The target was a bacterial reactive intermediate/imine deaminase.

Target sequence: MVAGELVFTSGQIGIDPKTSEMVEGGFEAQAEQVLRNLAAVLEAAGSDMSQVLKTTVFLADMDDFNKMNEIYRRHFKEDPPARSTVQVARLPRNARIEIEAVALVRK

Starting antibody Fv, numbered sequentially along each chain: VH: QVQLVQSGAEVKKPGASVKVSCKASGYTLDGAYINWVRQAPGQGLEWMGLIDTEIGTTNYAQKLQGRVTMTTDTSTSTAYMELRSLRSDDTAVYYCARRPSDSPFYYWGQGTLVTVSS VL: DIQMTQSPSSLSASVGDRVTITCKASQNIDNKVGWYQQKPGKAPKRLIYSNKPSQSGVPSRFSGSGSGTEFTLTISNLQPEDFATYYCQQHYSKQKTFGQGTKLEIK

Co-folded model of the target and the binder:
Amino acid sequence: MVAGELVFTSGQIGIDPKTSEMVEGGFEAQAEQVLRNLAAVLEAAGSDMSQVLKTTVFLADMDDFNKMNEIYRRHFKEDPPARSTVQVARLPRNARIEIEAVALVRK
Amino acid sequence: QVQLVQSGAEVKKPGASVKVSCKASGYTLDGAYINWVRQAPGQGLEWMGLIDTEIGTTNYAQKLQGRVTMTTDTSTSTAYMELRSLRSDDTAVYYCARRPSDSPFYYWGQGTLVTVSS
Amino acid sequence: DIQMTQSPSSLSASVGDRVTITCKASQNIDNKVGWYQQKPGKAPKRLIYSNKPSQSGVPSRFSGSGSGTEFTLTISNLQPEDFATYYCQQHYSKQKTFGQGTKLEIK
């Protein structure tokens, strides 16, 4: 198999690209924005969410895991990528969630 | 409970500058946005700008671009707003408001009256 | 800049009434609207963000609705402490803008 180039994203947090501000609305709003930001970064790199091989999810509080799962499932439907989820002491900008991904470039 | 305590009232002449302080009591400023909002006598609220307390980036109202500077001093948990080249229509009560990155609740200072008169 | 046009500019009502205040945006701002209450001589207080209560202490008689360009603050069962000036603000763009305000007075 000829493998496409790999895309490595930086960690995405719930920053609204229109304002450069963390979205209001707590964990759920941040998680939705993180996944939209991830999709946009992948598209800009010639990839998309269906090409993602691996994600790493960083949570400020593991009690948000079920909420994270519900939202994550809507963005990774069939054949979801491998995933690691960990709780951290603190995230940049006091974020509630951060996600990074490794994906294939589309051919 | 977060409290924001602002500096006292000031009287200035046209052409001068004013620097209003906003000190967070009992908490640090980090992980938040400090907004500055003013209100001329008998008038509505006007957003002046904000500063990201973690990375120091600012976003100023276009009307005030070039005349306003917003800063923070994390060692004293204090935010500052400086308005230069004052005019009589800058007479207003100036408020700081803190929005934590992880919360929708705004915390407001008590307001600082700045009077600009000749 | 996105203009926020509030109506009415003033309103008289009695304790127990239901009132509505509207705010029109000059462009689509999704649901990125906040509603603020201000009493004379006091700092403003945010009641509603993106049609949700700003915190658990906001009385349930305050509700926000709308999306796109037209937004409504509804206050049901008015109480004496609700007589104040109300402002909408858009937080859709970097340039935050307030509406002109609506003064709610006792009849």

Every structure and effect reported here rests on a computer prediction of the interface, not on measurement.

The first variant, heavy Arg99→Asn + light Ser93→Tyr + light Lys96→Arg, was predicted to be very harmful. In the starting design, the initial reference, Arg99 formed a salt bridge with target Glu24 and a hydrogen bond to the target Met22 backbone, while Lys96 paired with target Glu21. Short, neutral asparagine probably could not replace Arg99, but no reliable complex emerged to confirm this.

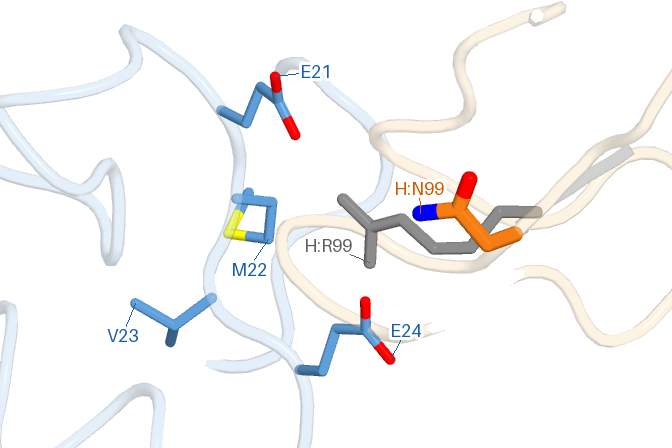
Heavy Arg99→Asn is overlaid on the reference pose near target Glu21, Met22 and Glu24, with the old side chain gray, the new one orange and the target blue. Throughout, dashed lines are the polar contacts of just the one model drawn; some don't hold up in repeat predictions, and the text doesn't count them.

Heavy Glu54→Tyr + heavy Ser103→Gly + light Ser93→Ile was predicted to improve binding and became the reference. Glu54 had paired with target Arg90 and hydrogen-bonded to the target Arg93 backbone. Tyrosine kept only the packing against Arg93, but an aromatic ring can lie favorably along arginine, which may explain the gain. Gly103 made no lasting contact, and Ile93 only grazed the target.

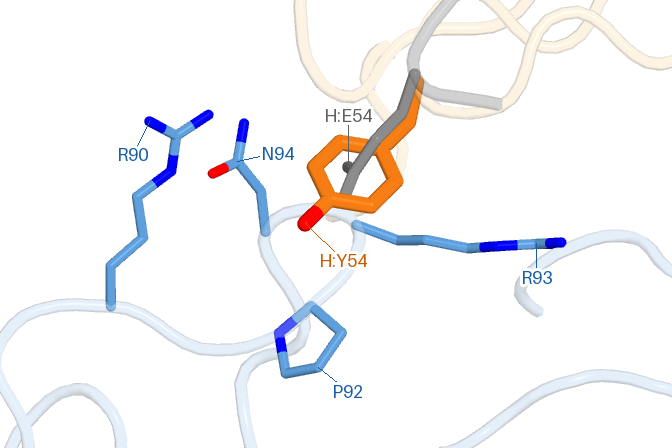
Heavy Glu54→Tyr is shown with target Arg90, Pro92, Arg93 and Asn94.

With light Pro53→Arg + light His91→Asn + light Lys94→Ser, computed binding went up, and all three were carried forward. Unlike proline, Arg53 reached target Gly25, hydrogen-bonding to its backbone and taking over packing from light Tyr49. Position 94 traded packing on target Thr19 for a backbone-to-backbone hydrogen bond with target Lys18. Asn91 stayed peripheral. Either new bond could have contributed.

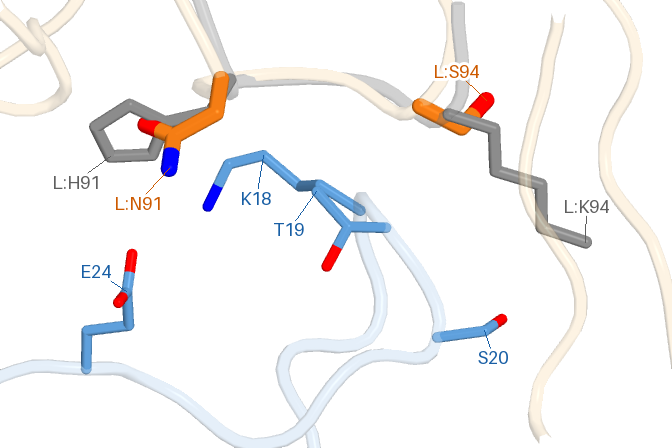
Light Lys94→Ser and His91→Asn are shown with target Lys18, Thr19, Ser20 and Glu24.

Light Tyr92→Lys was expected to reduce affinity and was dropped. Both side chains packed against target Lys18, but lysine brought a second positive charge close to it. Repulsion was the likely cost, perhaps along with the loss of the broad ring.

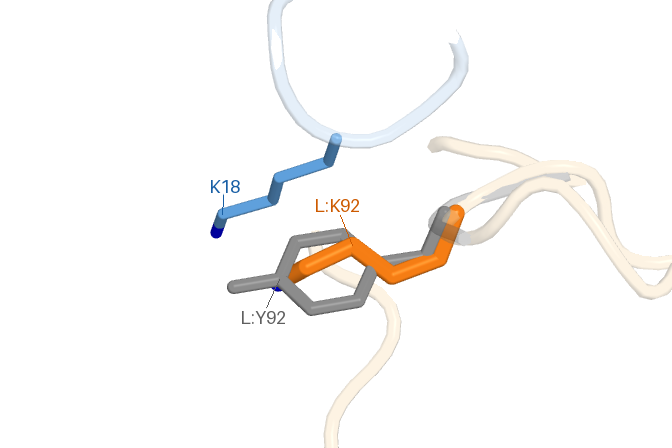
Light Tyr92→Lys is shown beside target Lys18.

Heavy Tyr54→Gly was predicted to impair binding severely, leaving the reference unchanged. The ring had rested against target Pro92 and Arg93, and without it the antibody could not be placed with confidence. Glycine offers no side chain and loosens the backbone, so this single substitution suggested that position 54 needed bulk.

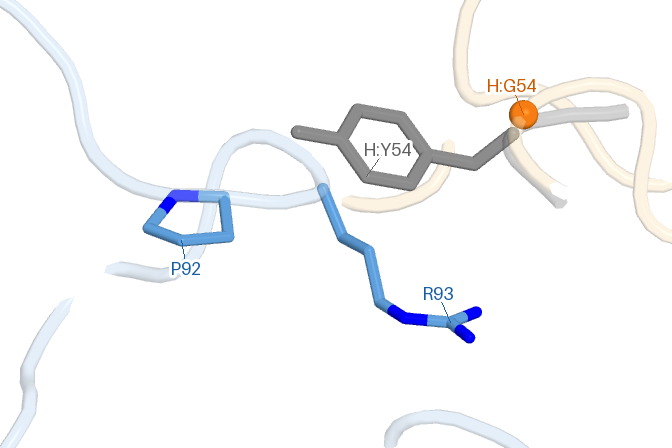
Heavy Tyr54→Gly is overlaid on the reference pose beside target Pro92 and Arg93.

Computed binding went down with heavy Asp30→Thr + light Arg53→Gly + light Asn91→Ser, which was discarded. Neutral threonine lost the salt bridge that Asp30 had made with target Arg90, and glycine gave up the hydrogen bond and packing at target Gly25. Position 91 remained marginal, so the first two losses were the likelier causes.

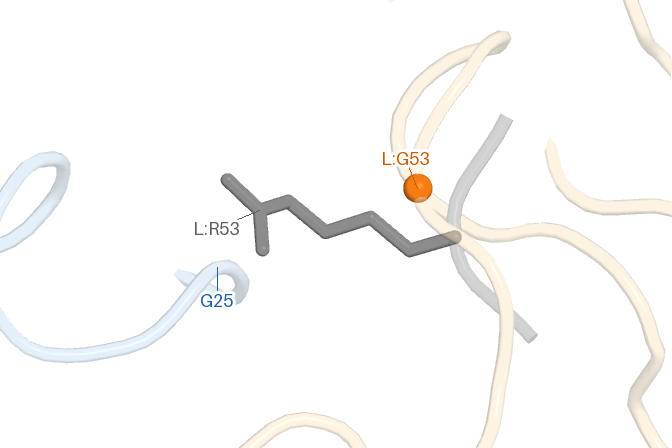
Light Arg53→Gly is shown next to target Gly25.

Heavy Tyr33→Thr + heavy Asp52→Gln + light Lys96→His was expected to reduce affinity sharply and was not kept. Tyr33 had packed against target Glu21 and Met22 and hydrogen-bonded to the latter's backbone. Asp52 and Lys96 had formed salt bridges with target Arg93 and Glu21, respectively. No trustworthy structure resulted, plausibly because a ring and two charges disappeared together.

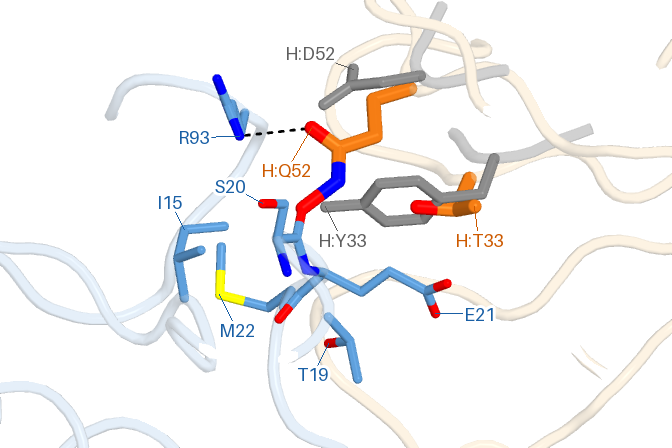
Heavy Tyr33→Thr and Asp52→Gln are shown with target residues including Glu21, Met22 and Arg93.

The variant heavy Tyr33→Arg + heavy Ser101→Gln + light Ile93→Glu was predicted to be highly harmful and was rejected. Its binding geometry was uncertain. In the reference, little Ser101 lay against target Met22 and hydrogen-bonded to the target Arg93 backbone. Glutamine may have crowded that space, while arginine at 33 replaced a packing ring with a positive charge near target Arg93.

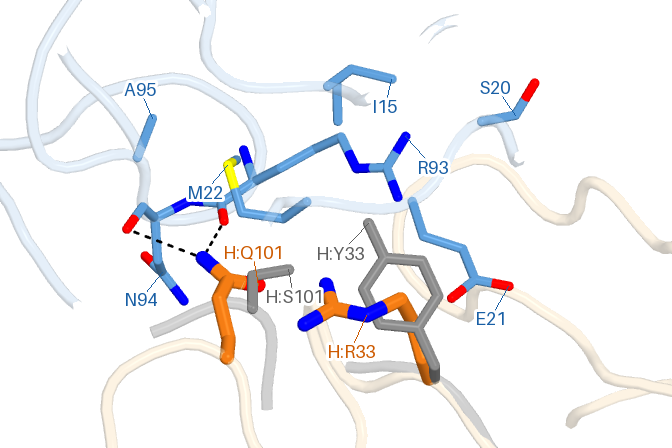
Heavy Tyr33→Arg and Ser101→Gln are shown with target residues including Glu21, Met22, Arg93 and Asn94.

For heavy Tyr33→Arg + heavy Tyr54→Leu + light Tyr92→Asn, computed binding fell steeply, and the reference stood. These tyrosines had covered three target patches: Glu21 and Met22, Pro92 and Arg93, and Lys18. Losing so much flat packing surface could explain why no dependable complex formed, though no single substitution could be blamed.

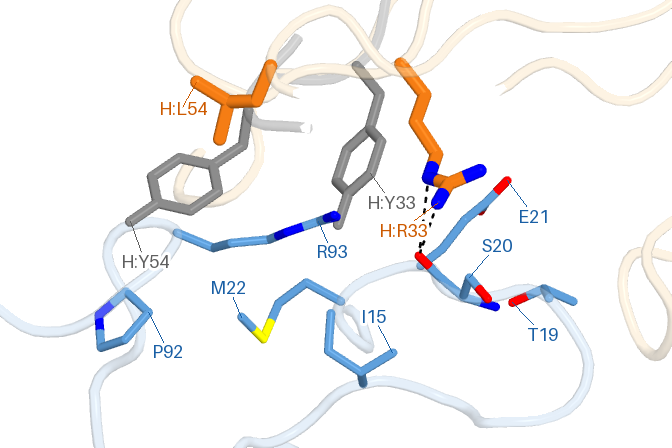
Heavy Tyr33→Arg and Tyr54→Leu are shown with target residues including Glu21, Met22, Pro92 and Arg93.

Heavy Gly31→Asn was expected to enhance affinity and joined the reference. Glycine had only brushed target Asn94, whereas asparagine packed against target Arg93 and hydrogen-bonded to its backbone. Heavy Asp102 also gained a hydrogen bond to Asn94. These gains apparently outweighed the loss of heavy Ser101's bond to the Arg93 backbone and of packing on target Met22 by heavy Tyr33 and Ser101.

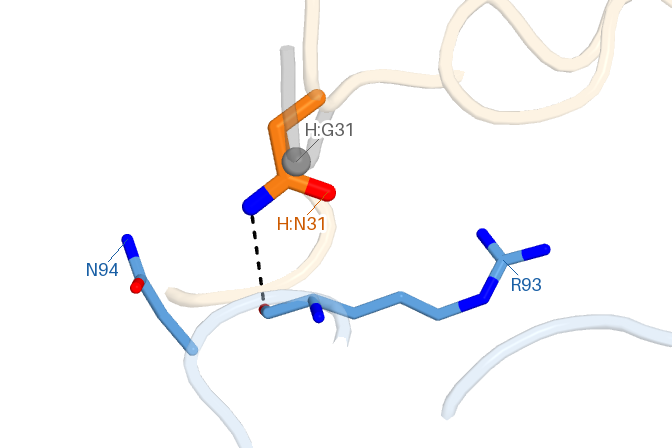
Heavy Gly31→Asn is shown with target Arg93 and Asn94.

Heavy Leu50→Thr + heavy Asn59→Val + heavy Arg99→Gly was predicted to impair binding greatly and was set aside without yielding a credible structure. Leu50 and Asn59 had made little or no contact, but Arg99 had bridged target Glu21 and Glu24 while bonding to the target Met22 backbone. Removing that long, positive side chain was the most plausible cause.

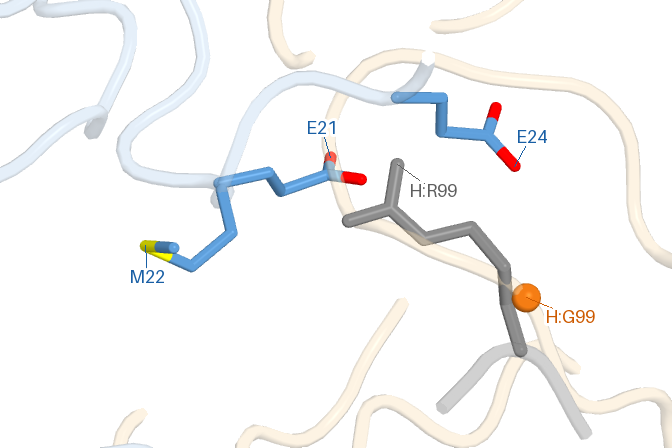
Heavy Arg99→Gly is overlaid on the reference pose near target Glu21, Met22 and Glu24.

Heavy Asn59→Thr + light Arg53→Gln + light Tyr92→Phe was predicted to be harmless, but offered no advantage and was not adopted. Phenylalanine still packed against target Lys18, suggesting that the tyrosine hydroxyl was dispensable. Gln53 lost touch with target Gly25, perhaps offset by new contacts between heavy Ser101 and target Arg93. Position 59 stayed clear of the target.

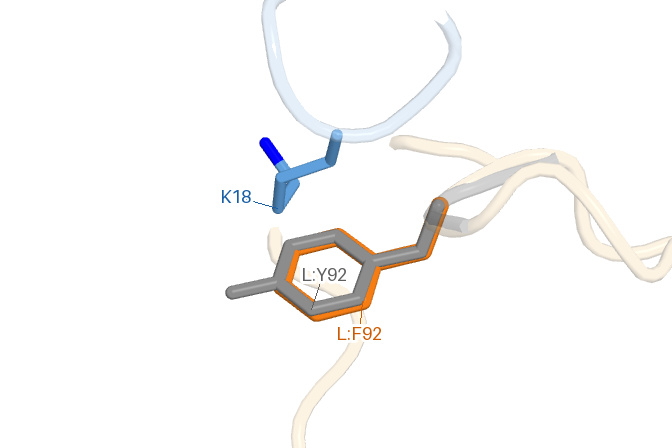
Light Tyr92→Phe is shown beside target Lys18.

Heavy Tyr33→Trp + light Arg53→Glu + light Asn91→Tyr was expected to reduce affinity substantially, so the reference remained. The complex could not be modelled reliably. Tyr33 had been hydrogen-bonding to both the target Met22 backbone and target Arg93, a role that bulkier tryptophan, lacking the hydroxyl, might not fill. Glu53 and Tyr91 could also have added repulsion or crowding near target Glu24.

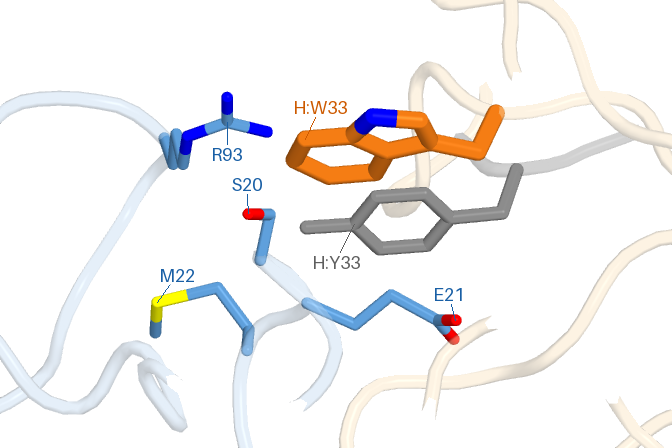
Heavy Tyr33→Trp is overlaid on the reference pose near target Ser20, Glu21, Met22 and Arg93.

Heavy Gly103→Gln + heavy Pro104→Asp + light Ser54→Thr was predicted to be helpful and became the reference. None of the old residues had contacted the target steadily. Asp104 now packed against target Glu24 and hydrogen-bonded to the target Gly25 backbone, Gln103 grazed Glu24, and Thr54 remained distant. Heavy Ser101 gained a hydrogen bond to target Arg93. The added contacts seemingly outweighed two costs: Asp104 sat near the like-charged Glu24, and heavy Arg99 lost its salt bridge to that residue.

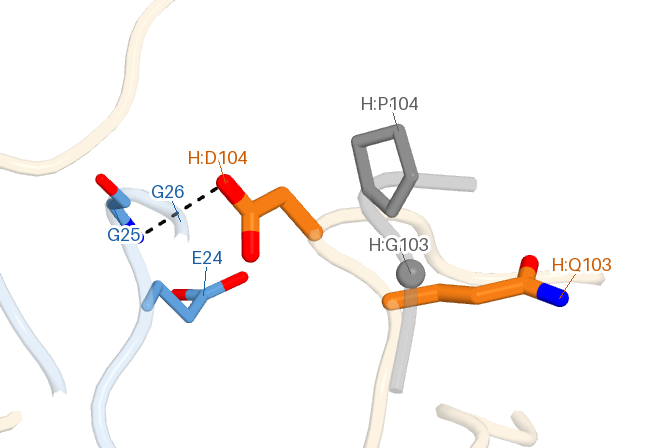
Heavy Pro104→Asp and Gly103→Gln are shown with target Glu24, Gly25 and Gly26.

Computed binding dropped markedly with heavy Asp52→Asn + heavy Ser101→Gln + light Ile93→Asp, which was rejected. Neutral Asn52 lost the salt bridge to target Arg93, and Gln101 packed against that arginine without serine's hydrogen bond. Heavy Asn31 and Tyr33 lost their bonds to it too, while light position 93 stayed marginal. The network around Arg93 appeared to have unravelled as a whole.

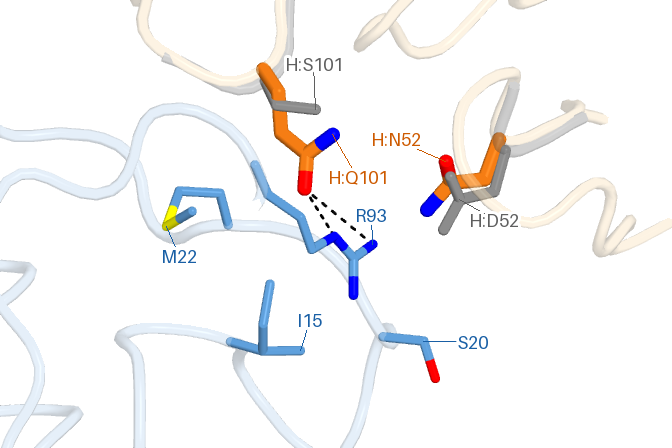
Heavy Ser101→Gln and Asp52→Asn are shown with target Ile15, Ser20, Met22 and Arg93.

Heavy Asp102→Asn + heavy Asp104→Thr + light Arg53→Pro was predicted to be strongly harmful and was not retained. Asn102 no longer engaged target Asn94, Thr104 only skimmed target Glu24 and Gly25, and Pro53 lost contact with Gly25. The antibody shifted, and heavy Asn31, Arg99 and Ser101 each lost a hydrogen bond. The replaced residues may together have held the loops in register.

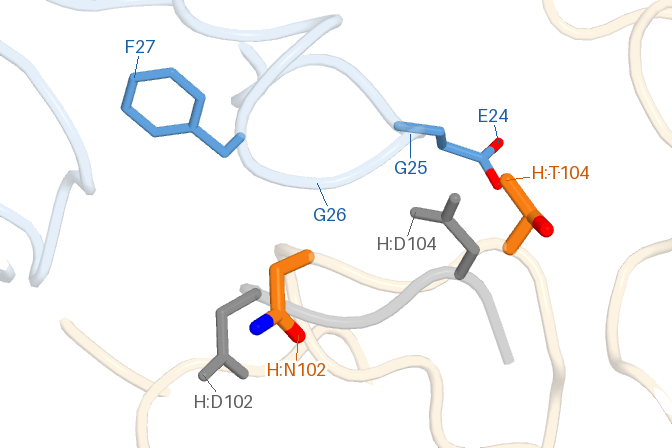
Heavy Asp102→Asn and Asp104→Thr are shown near target Glu24, Gly25, Gly26 and Phe27, with the old binder laid onto the new pose.

The best design carried heavy Gly31→Asn + Glu54→Tyr + Ser103→Gln + Pro104→Asp and light Pro53→Arg + Ser54→Thr + His91→Asn + Ser93→Ile + Lys94→Ser. It was predicted to bind far better than the starting antibody, with a confidently modelled interface.

Final sequence: VH: QVQLVQSGAEVKKPGASVKVSCKASGYTLDNAYINWVRQAPGQGLEWMGLIDTYIGTTNYAQKLQGRVTMTTDTSTSTAYMELRSLRSDDTAVYYCARRPSDQDFYYWGQGTLVTVSS VL: DIQMTQSPSSLSASVGDRVTITCKASQNIDNKVGWYQQKPGKAPKRLIYSNKRTQSGVPSRFSGSGSGTEFTLTISNLQPEDFATYYCQQNYISQKTFGQGTKLEIK

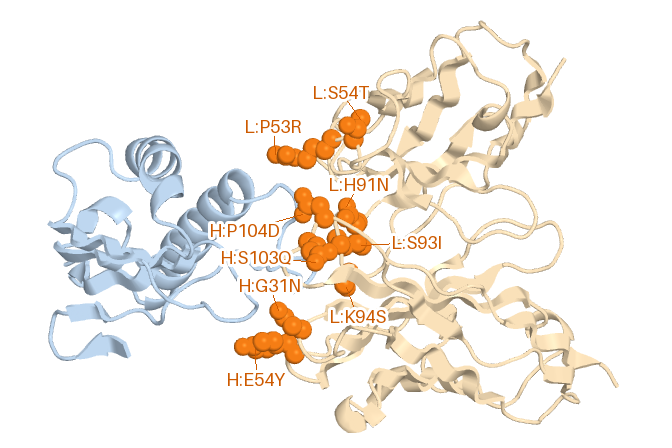
The final complex is shown with the target pale blue, the binder pale orange and side chains that differ from the start as orange spheres.

Overall, the predictions favored a binder that gripped two target loops. Around target Arg93 and Asn94, they favored a ring at heavy 54, aspartates at heavy 52 and 102, and compact hydrogen-bonding residues at heavy 31 and 101. Along target Lys18 to Gly25, they favored positive side chains facing the glutamates (heavy Arg99, light Arg46 and light Lys96), an aromatic residue at light 92, and backbone hydrogen bonds such as those from heavy Asp104 and light Ser94. Heavy Tyr33 linked the two loops.

The predictions argued against lysine at light 92, facing target Lys18, and against stripping the side chain from heavy 54. Every variant that replaced heavy Tyr33, Asp52, Arg99 or Ser101 also fared much worse, although each carried other substitutions, so the importance of those positions remained an inference.